# Designing a minibinder for a PqqD family protein

The target is a bacterial PqqD family protein, possibly a single domain of it. Its binding site is a β-sheet, comprising an exposed edge strand near the C-terminus and the adjoining face.

Target sequence: MKIKTMEIYKDNKPISRSIDLYLESDKLILLSYDSCKGFSEERIITVEDIDSLKKAMNVESDDDLFNKIKADYSKADAVDQFVNFLTDHEVQYIYHRFTN

Starting binder, 94 residues: GAFGRIVLKFTLGGGSFEVSVHRPVDDDDDEDLDEILEEITSSADYYFFLIRRRLKNMNPEDLEKLKERFKKARALLRKFARKVRRIRRRRRRR

Structure prediction before any mutation:
Amino acid sequence: MKIKTMEIYKDNKPISRSIDLYLESDKLILLSYDSCKGFSEERIITVEDIDSLKKAMNVESDDDLFNKIKADYSKADAVDQFVNFLTDHEVQYIYHRFTN
Amino acid sequence: GAFGRIVLKFTLGGGSFEVSVHRPVDDDDDEDLDEILEEITSSADYYFFLIRRRLKNMNPEDLEKLKERFKKARALLRKFARKVRRIRRRRRRR
């Protein structure tokens, strides 16, 4: 199974935030990890219907999809904005959030 | 079909866990519920895999705490899924 990954955002101010894209088992996954003293939060968006996502983003290839997401979502609020986009365009997804 | 969102929230030790699923819904929700619970359970396994890859720079103690949180979350989701399946089977027999 082919795995494709790309880092789309990283910030190390008082709070560390890293956001990455993965394509695994024909699923697109956006993963965010936040951490600071006494706090961590993981948020994951999983899209299984990649073709539906490509149509919503008006792209045809996996490379164009990754580049488009990086272009549009290289920012701190990428998780919230991507969820809003998927919801607005009726793209099926699963969202996980784990806060400690 | 119309789209819906199903949200599960629970706490695990000192942390909290949320899963939401956004998908088409229909009038017959029995198989949809089973699919959603299976997706949530399977996603926890992928969640752990992805976290391991991102956290290669995390110190070993924090990594072990994170692994334990995922094991507990996965176990709770599987117990919930089994309970829902038992309730649905009893409904069908009646």

All structures here are computed models, and every binding outcome is a prediction drawn from them, not a measurement.

Initially, the binder's second strand pairs with the target's edge strand: binder S16, E18, S20 and H22 form backbone hydrogen bonds with target T99, R97, Y95 and Y93, respectively. The binder's first helix lies across the sheet face, and its second helix reaches target F98.

Each step makes substitutions in the template, the best design so far. Residues belong to the binder unless identified as the target's.

## The paired strands and flanking helices

Problem 1. What do F17L and H22N, both on the second strand, do to the starting design?

Solution. Predicted binding is about the same, and the template stays. Originally, F17 rests on target F98, while H22 touches target T87 and Y93 and hydrogen-bonds to the target V91 backbone. The variant cannot be placed reliably, so contacts do not explain the tie.

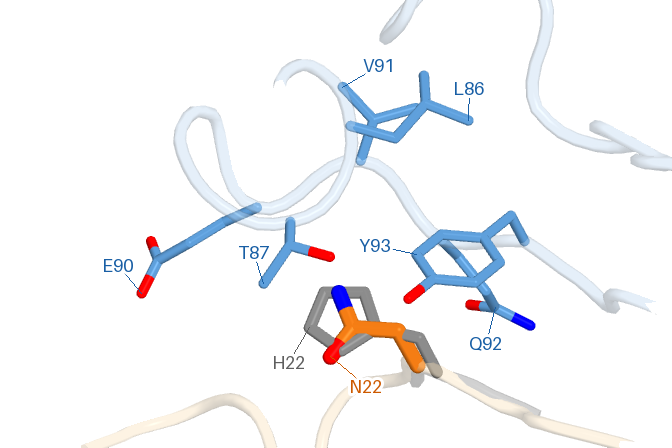
H22N near target T87, V91 and Y93, with the old side chain gray, the new one orange and target residues blue. Only one of the repeated predictions is pictured each time, with dashes for its possible hydrogen bonds; some don't hold up in repeat predictions, and the text doesn't count them.

Problem 2. How does the binder fare with E18K on the second strand and Y46F on the first helix?

Solution. It is less likely to bind, by the model. E18 forms a salt bridge with target R97, whereas Y46 only grazes target E24 and K27. Lysine could repel that arginine, though the variant's position is too uncertain to confirm this.

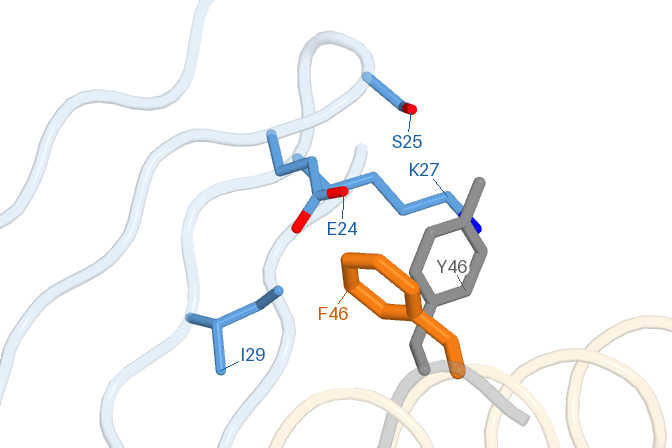
Y46F beside target E24, K27 and I29.

Problem 3. What follows from Y46L together with M58A in a loop?

Solution. The predicted effect is neutral, and neither is kept. L46 settles against target I29, A58 gives up methionine's faint contact with target Y33, and A73 gains contact with target F98. These exchanges apparently count for little here.

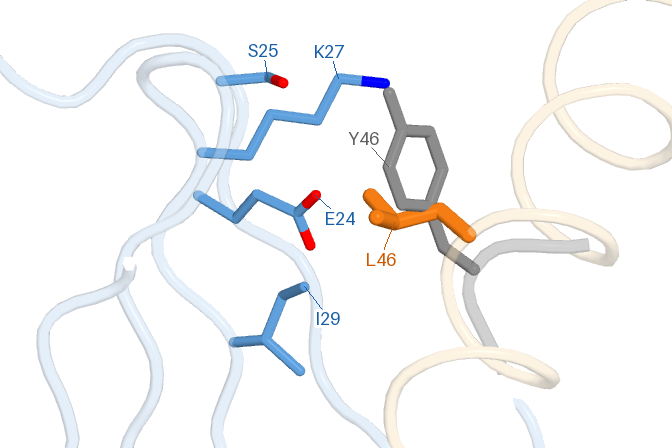
Y46L with target E24, S25, K27 and I29.

Problem 4. What happens with R69S and F70M on the second helix?

Solution. Predicted binding hardly changes, so the starting design remains the template. S69 retains arginine's contact with target F98 but not with target N100, and M70 loses phenylalanine's contact with target F98. The lost contacts seem to contribute little.

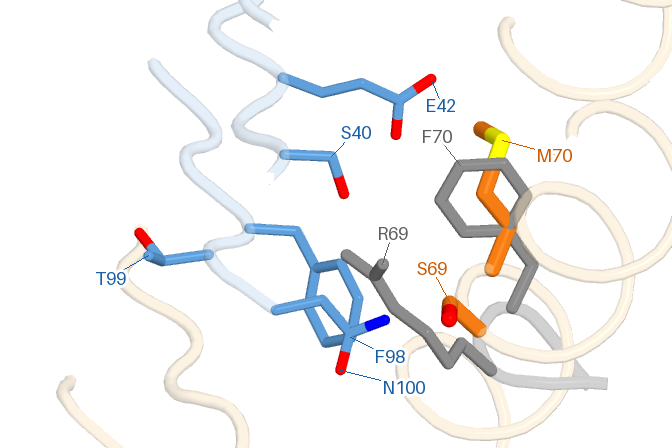
R69S and F70M near target E42, F98 and N100.

Problem 5. What is the effect of the aromatic substitutions F17Y and F70W?

Solution. Predicted binding is far stronger, and both enter the template. Each phenylalanine contacts only target F98. Y17 keeps that contact and adds packing and a hydrogen bond with target H96, while the larger W70 spans target I44, H96 and F98. Elsewhere, Y47 gains a hydrogen bond to target E42, and E18 loses its salt bridge. A hydroxyl and a broader ring plausibly suit this partly polar, aromatic patch, though their contributions cannot be separated.

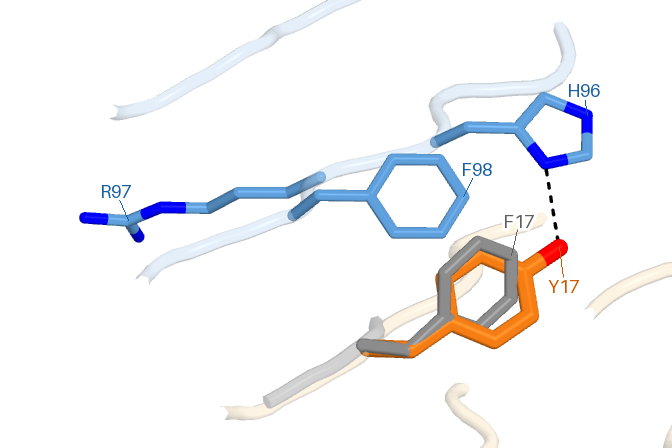
F17Y beside target H96, R97 and F98.

## Around target H96 and F98

Problem 6. What comes of placing a glutamine in each helix, with S43Q and A73Q?

Solution. The predicted effect is strongly negative. In the template, S43 touches target I94 and hydrogen-bonds to target H96, and A73 sits against target F98. Longer side chains may crowd these close approaches, but the model finds no dependable arrangement for the variant.

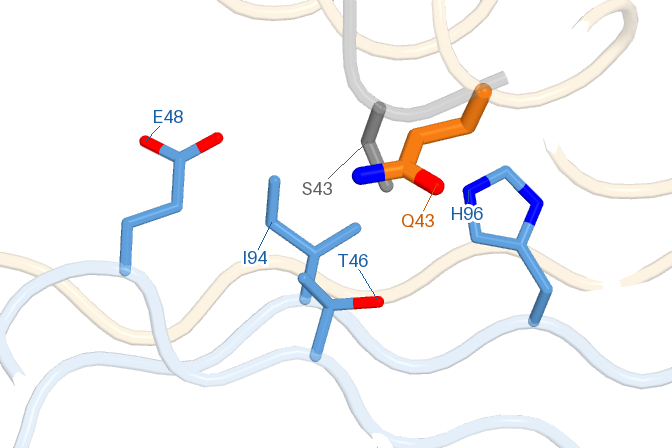
S43Q among target T46, I94 and H96.

Problem 7. How do G15S and Y17F on the second strand affect the complex?

Solution. They are predicted to destabilize it greatly. S15 reaches target F98 and hydrogen-bonds to target N100, which glycine only brushes. F17 preserves the ring packing but loses the hydrogen bond to target H96, and S43 loses its bond to that histidine too. The missing hydroxyl is the likelier cause, although replacing a flexible glycine could also cost something.

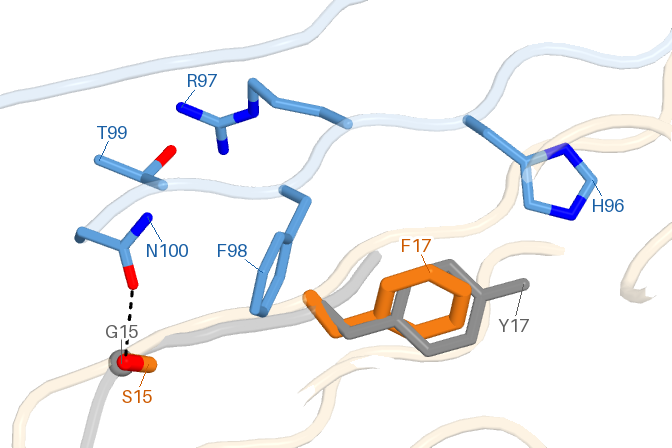
Y17F and G15S alongside target H96, F98 and N100.

Problem 8. What results when Y46L is combined with A73Q?

Solution. Predicted binding is much weaker. In this template, Y46 hydrogen-bonds to target E24 and lies against target K27 and I29. Leucine loses the hydrogen bonding and the lysine contact, so it has more to give up than in step 3. Q73 still touches target F98, but W70 leaves target I44, perhaps because glutamine displaces the second helix. Either substitution could be responsible.

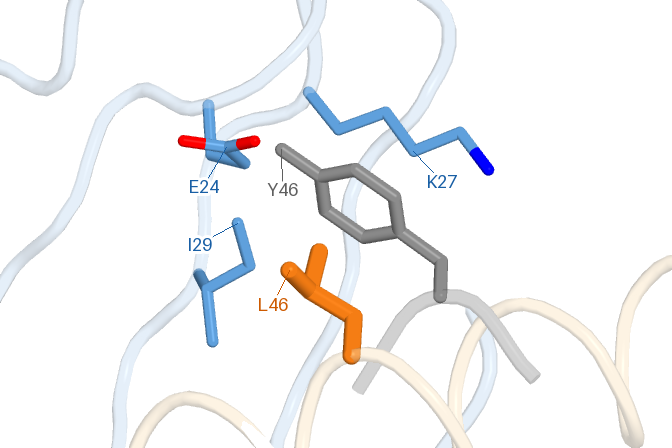
Y46L facing target E24, K27 and I29.

## The strand edge and the sheet face

Problem 9. What do F3V on the first strand and E18Q on the second do?

Solution. By the model, this variant is far less likely to bind. F3 covers target E90 and Q92, whereas the shorter valine reaches only the glutamate. Q18 keeps the backbone bond to target R97, and this template has no steady salt bridge there to lose. W70 also parts from target I44. Reduced packing may contribute, but the contacts only partly explain so large a drop.

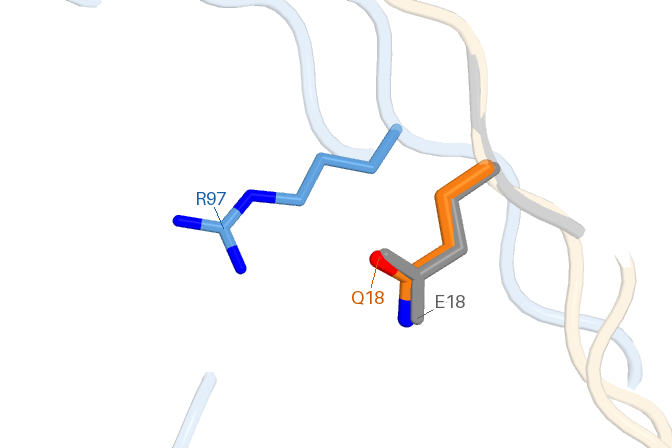
E18Q next to target R97.

Problem 10. How does the design respond to V19A and H22G on the pairing strand?

Solution. The predicted effect is large and negative. V19 lies against target H96, which alanine scarcely reaches. G22 retains the backbone bond to target Y93 but loses histidine's packing with target T87, E90 and Y93 and its bond to target V91. Backbone pairing alone appears insufficient, and both new residues generally favor strands less than those they replace.

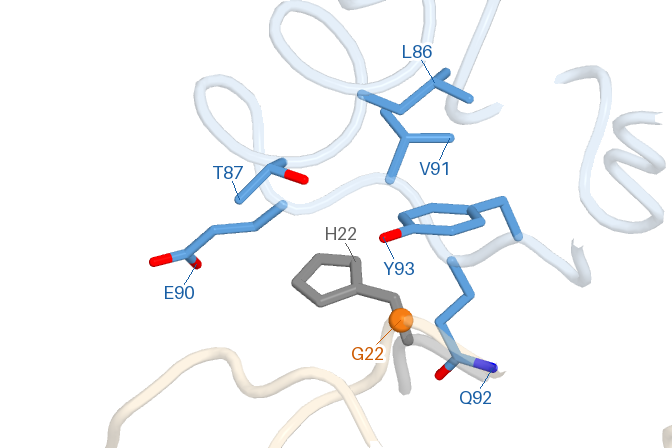
H22G near target T87, E90, V91 and Y93.

Problem 11. What happens with S16T on the second strand and Y47N on the first helix?

Solution. The pair is predicted to stabilize the complex, and both join the template. T16 keeps the backbone bond to target T99. Y47 contacts target L31, E42 and I44, whereas N47 touches only the isoleucine, and R54 now reaches target L31. Threonine's preference for strands may help, as may the room left by tyrosine, but neither effect is isolated.

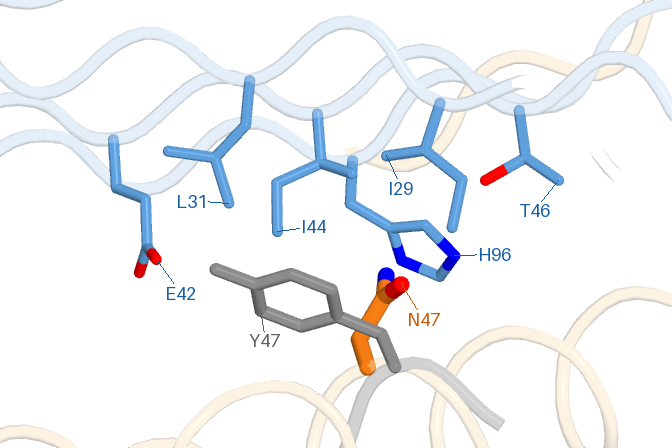
Y47N over target L31, E42 and I44.

Problem 12. What is the effect of I51R on the first helix together with A73Q?

Solution. Predicted binding becomes far weaker. I51 has no lasting target contact here, and arginine adds a salt bridge to target E42. However, W70 loses its hydrogen bond to that glutamate, and Y17 loses packing with target H96. Q73 still meets target F98, but L12 no longer does. Arginine may compete with tryptophan, while the echo of steps 6 and 8 suggests that position 73 has little room.

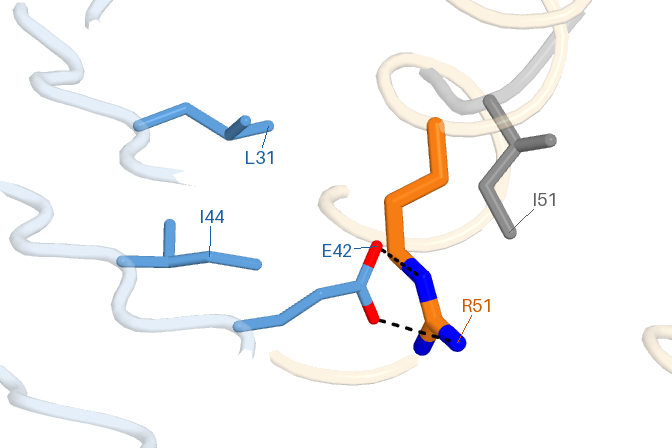
I51R beside target L31, E42 and I44.

## The target's edge strand and its flanking loops

Problem 13. How do Y17F and H22A act together?

Solution. They make the design much less likely to bind, by the model. F17 keeps its ring contacts, but both it and S43 lack the template's hydrogen bonds to target H96. A new bond from N47 to that histidine apparently cannot compensate. A22 stays paired with target Y93 but loses target T87, E90 and V91, so both positions may contribute.

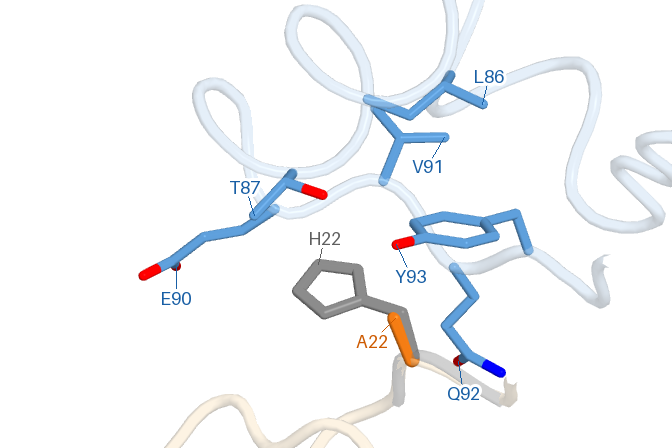
H22A with target T87, E90, V91 and Y93.

Problem 14. What follows from F3I and R69M?

Solution. The predicted effect is negative. Like valine, isoleucine at position 3 keeps target E90 and loses target Q92. M69 touches target F98 and N100 but cannot form the salt bridge that R69 makes with target E42 in this template. The starting design lacks that bridge, which may explain why losing the arginine is tolerated in step 4.

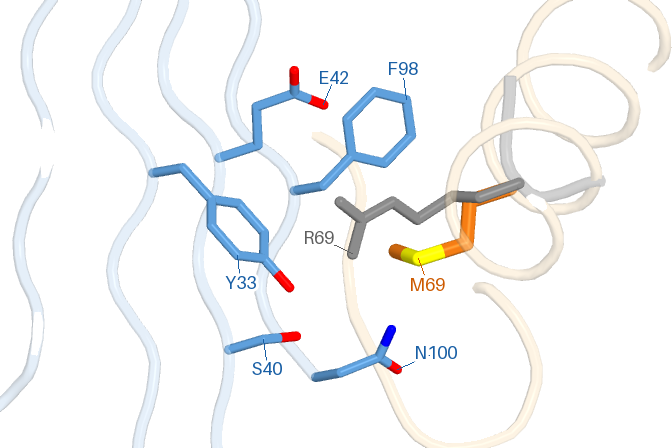
R69M near target E42, F98 and N100.

Problem 15. What does F3W do in combination with Y17F?

Solution. The complex is predicted to be strongly destabilized. W3 preserves the contacts with target E90 and Q92 and adds target V91. Positions 17 and 43 again lose their hydrogen bonds to target H96, while N47 gains one. Y17F now accompanies a large drop with three different partners, which points to the tyrosine hydroxyl.

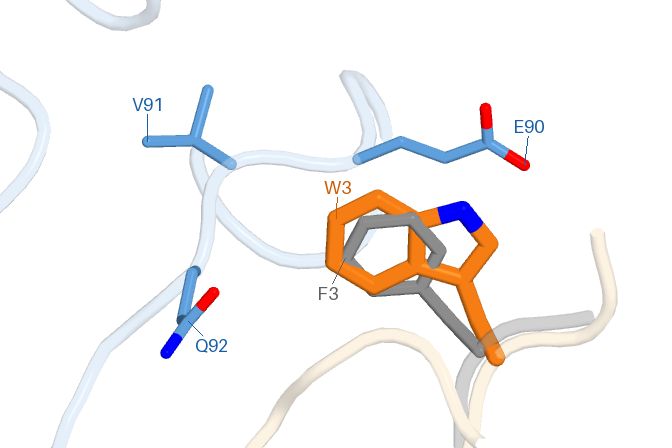
F3W against target E90, V91 and Q92.

## The first helix and the pairing strand

Problem 16. How does the binder fare with V21Y and S43Q?

Solution. Its predicted binding is weaker. Y21 rests on target I94, which valine only skims. Q43 trades serine's hydrogen bond to target H96 for bonds to target K27 and T46, and H22 loses contact with target T87 and E90. The added bulk may shift the binder along the sheet edge.

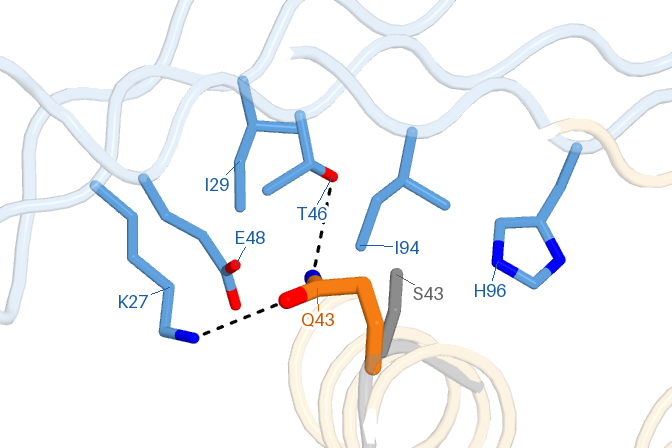
S43Q among target K27, T46, I94 and H96.

Problem 17. What happens with Y17E and Y46W?

Solution. The predicted effect is sharply negative. E17 still touches target F98 but loses both packing and hydrogen bonding with target H96. W46 spreads toward target M1 and S25, giving up target I29 and the hydrogen bond to target E24. Both sites plausibly favor tyrosine's combination of ring and hydroxyl.

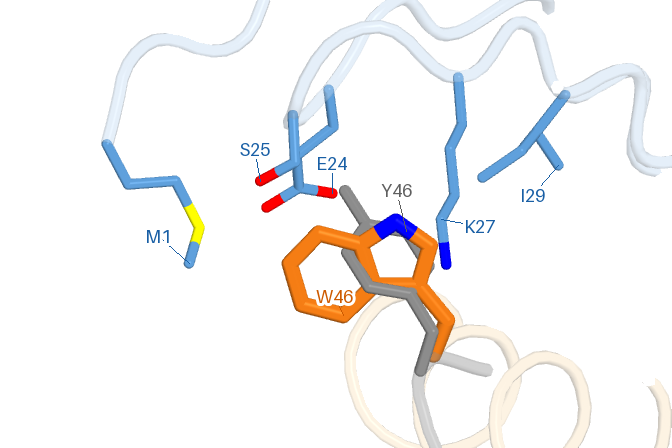
Y46W near target M1, E24, S25, K27 and I29.

Problem 18. What is the effect of H22L with R53K?

Solution. Predicted binding is essentially unchanged, and the template stays. L22 loses the bond to target V91 and contact with target T87, but keeps the backbone pairing and packs against target E90 and Y93. K53 gives up arginine's contact with target I3 and salt bridge to target E24. That bridge seems dispensable, and comparison with glycine and alanine suggests that bulk matters more than side-chain hydrogen bonding at position 22.

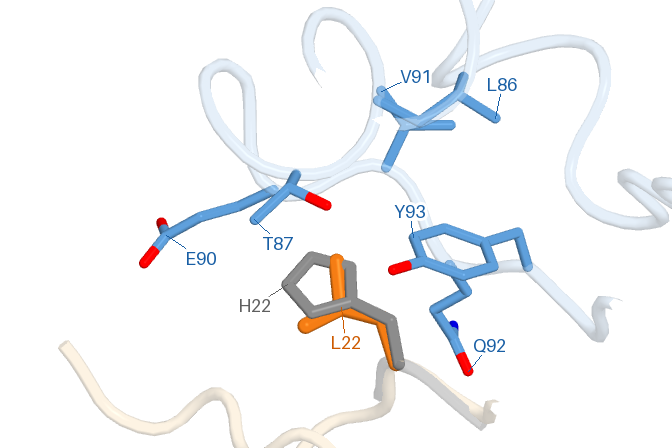
H22L beside target T87, E90, V91 and Y93.

## The whole interface

The best design carries S16T, F17Y, Y47N and F70W, and its predicted binding is far stronger than that of the starting binder.

Final sequence: GAFGRIVLKFTLGGGTYEVSVHRPVDDDDDEDLDEILEEITSSADYNFFLIRRRLKNMNPEDLEKLKERWKKARALLRKFARKVRRIRRRRRRR

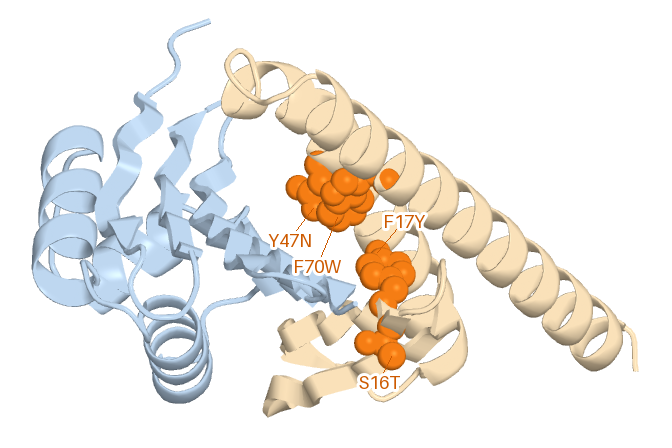
The final complex, with the target pale blue, the binder pale orange and side chains that differ from the start as orange spheres.

The predictions favor a binder strand paired with target Y93 through T99, with side chains gathered around target H96 and F98. Because substitutions come in pairs, individual preferences are inferences. The clearest is tyrosine at position 17, which packs against both rings and hydrogen-bonds to the histidine. Tryptophan at 70 links this patch to target E42 and I44, while small residues, serine at 43 and alanine at 73, appear to let the helices sit close.

Around this core, the models favor phenylalanine at 3, valine at 19, a space-filling histidine or leucine at 22, tyrosine at 46 and arginine at 69, along with threonine at 16 combined with asparagine at 47. They disfavor removing the hydroxyl at 17, placing glutamine at 43 or 73, shrinking 22 to glycine or alanine and, less certainly, putting a positive charge at 18 or 51. New contacts elsewhere do not make up for lost hydrogen bonds to target H96 in these predictions.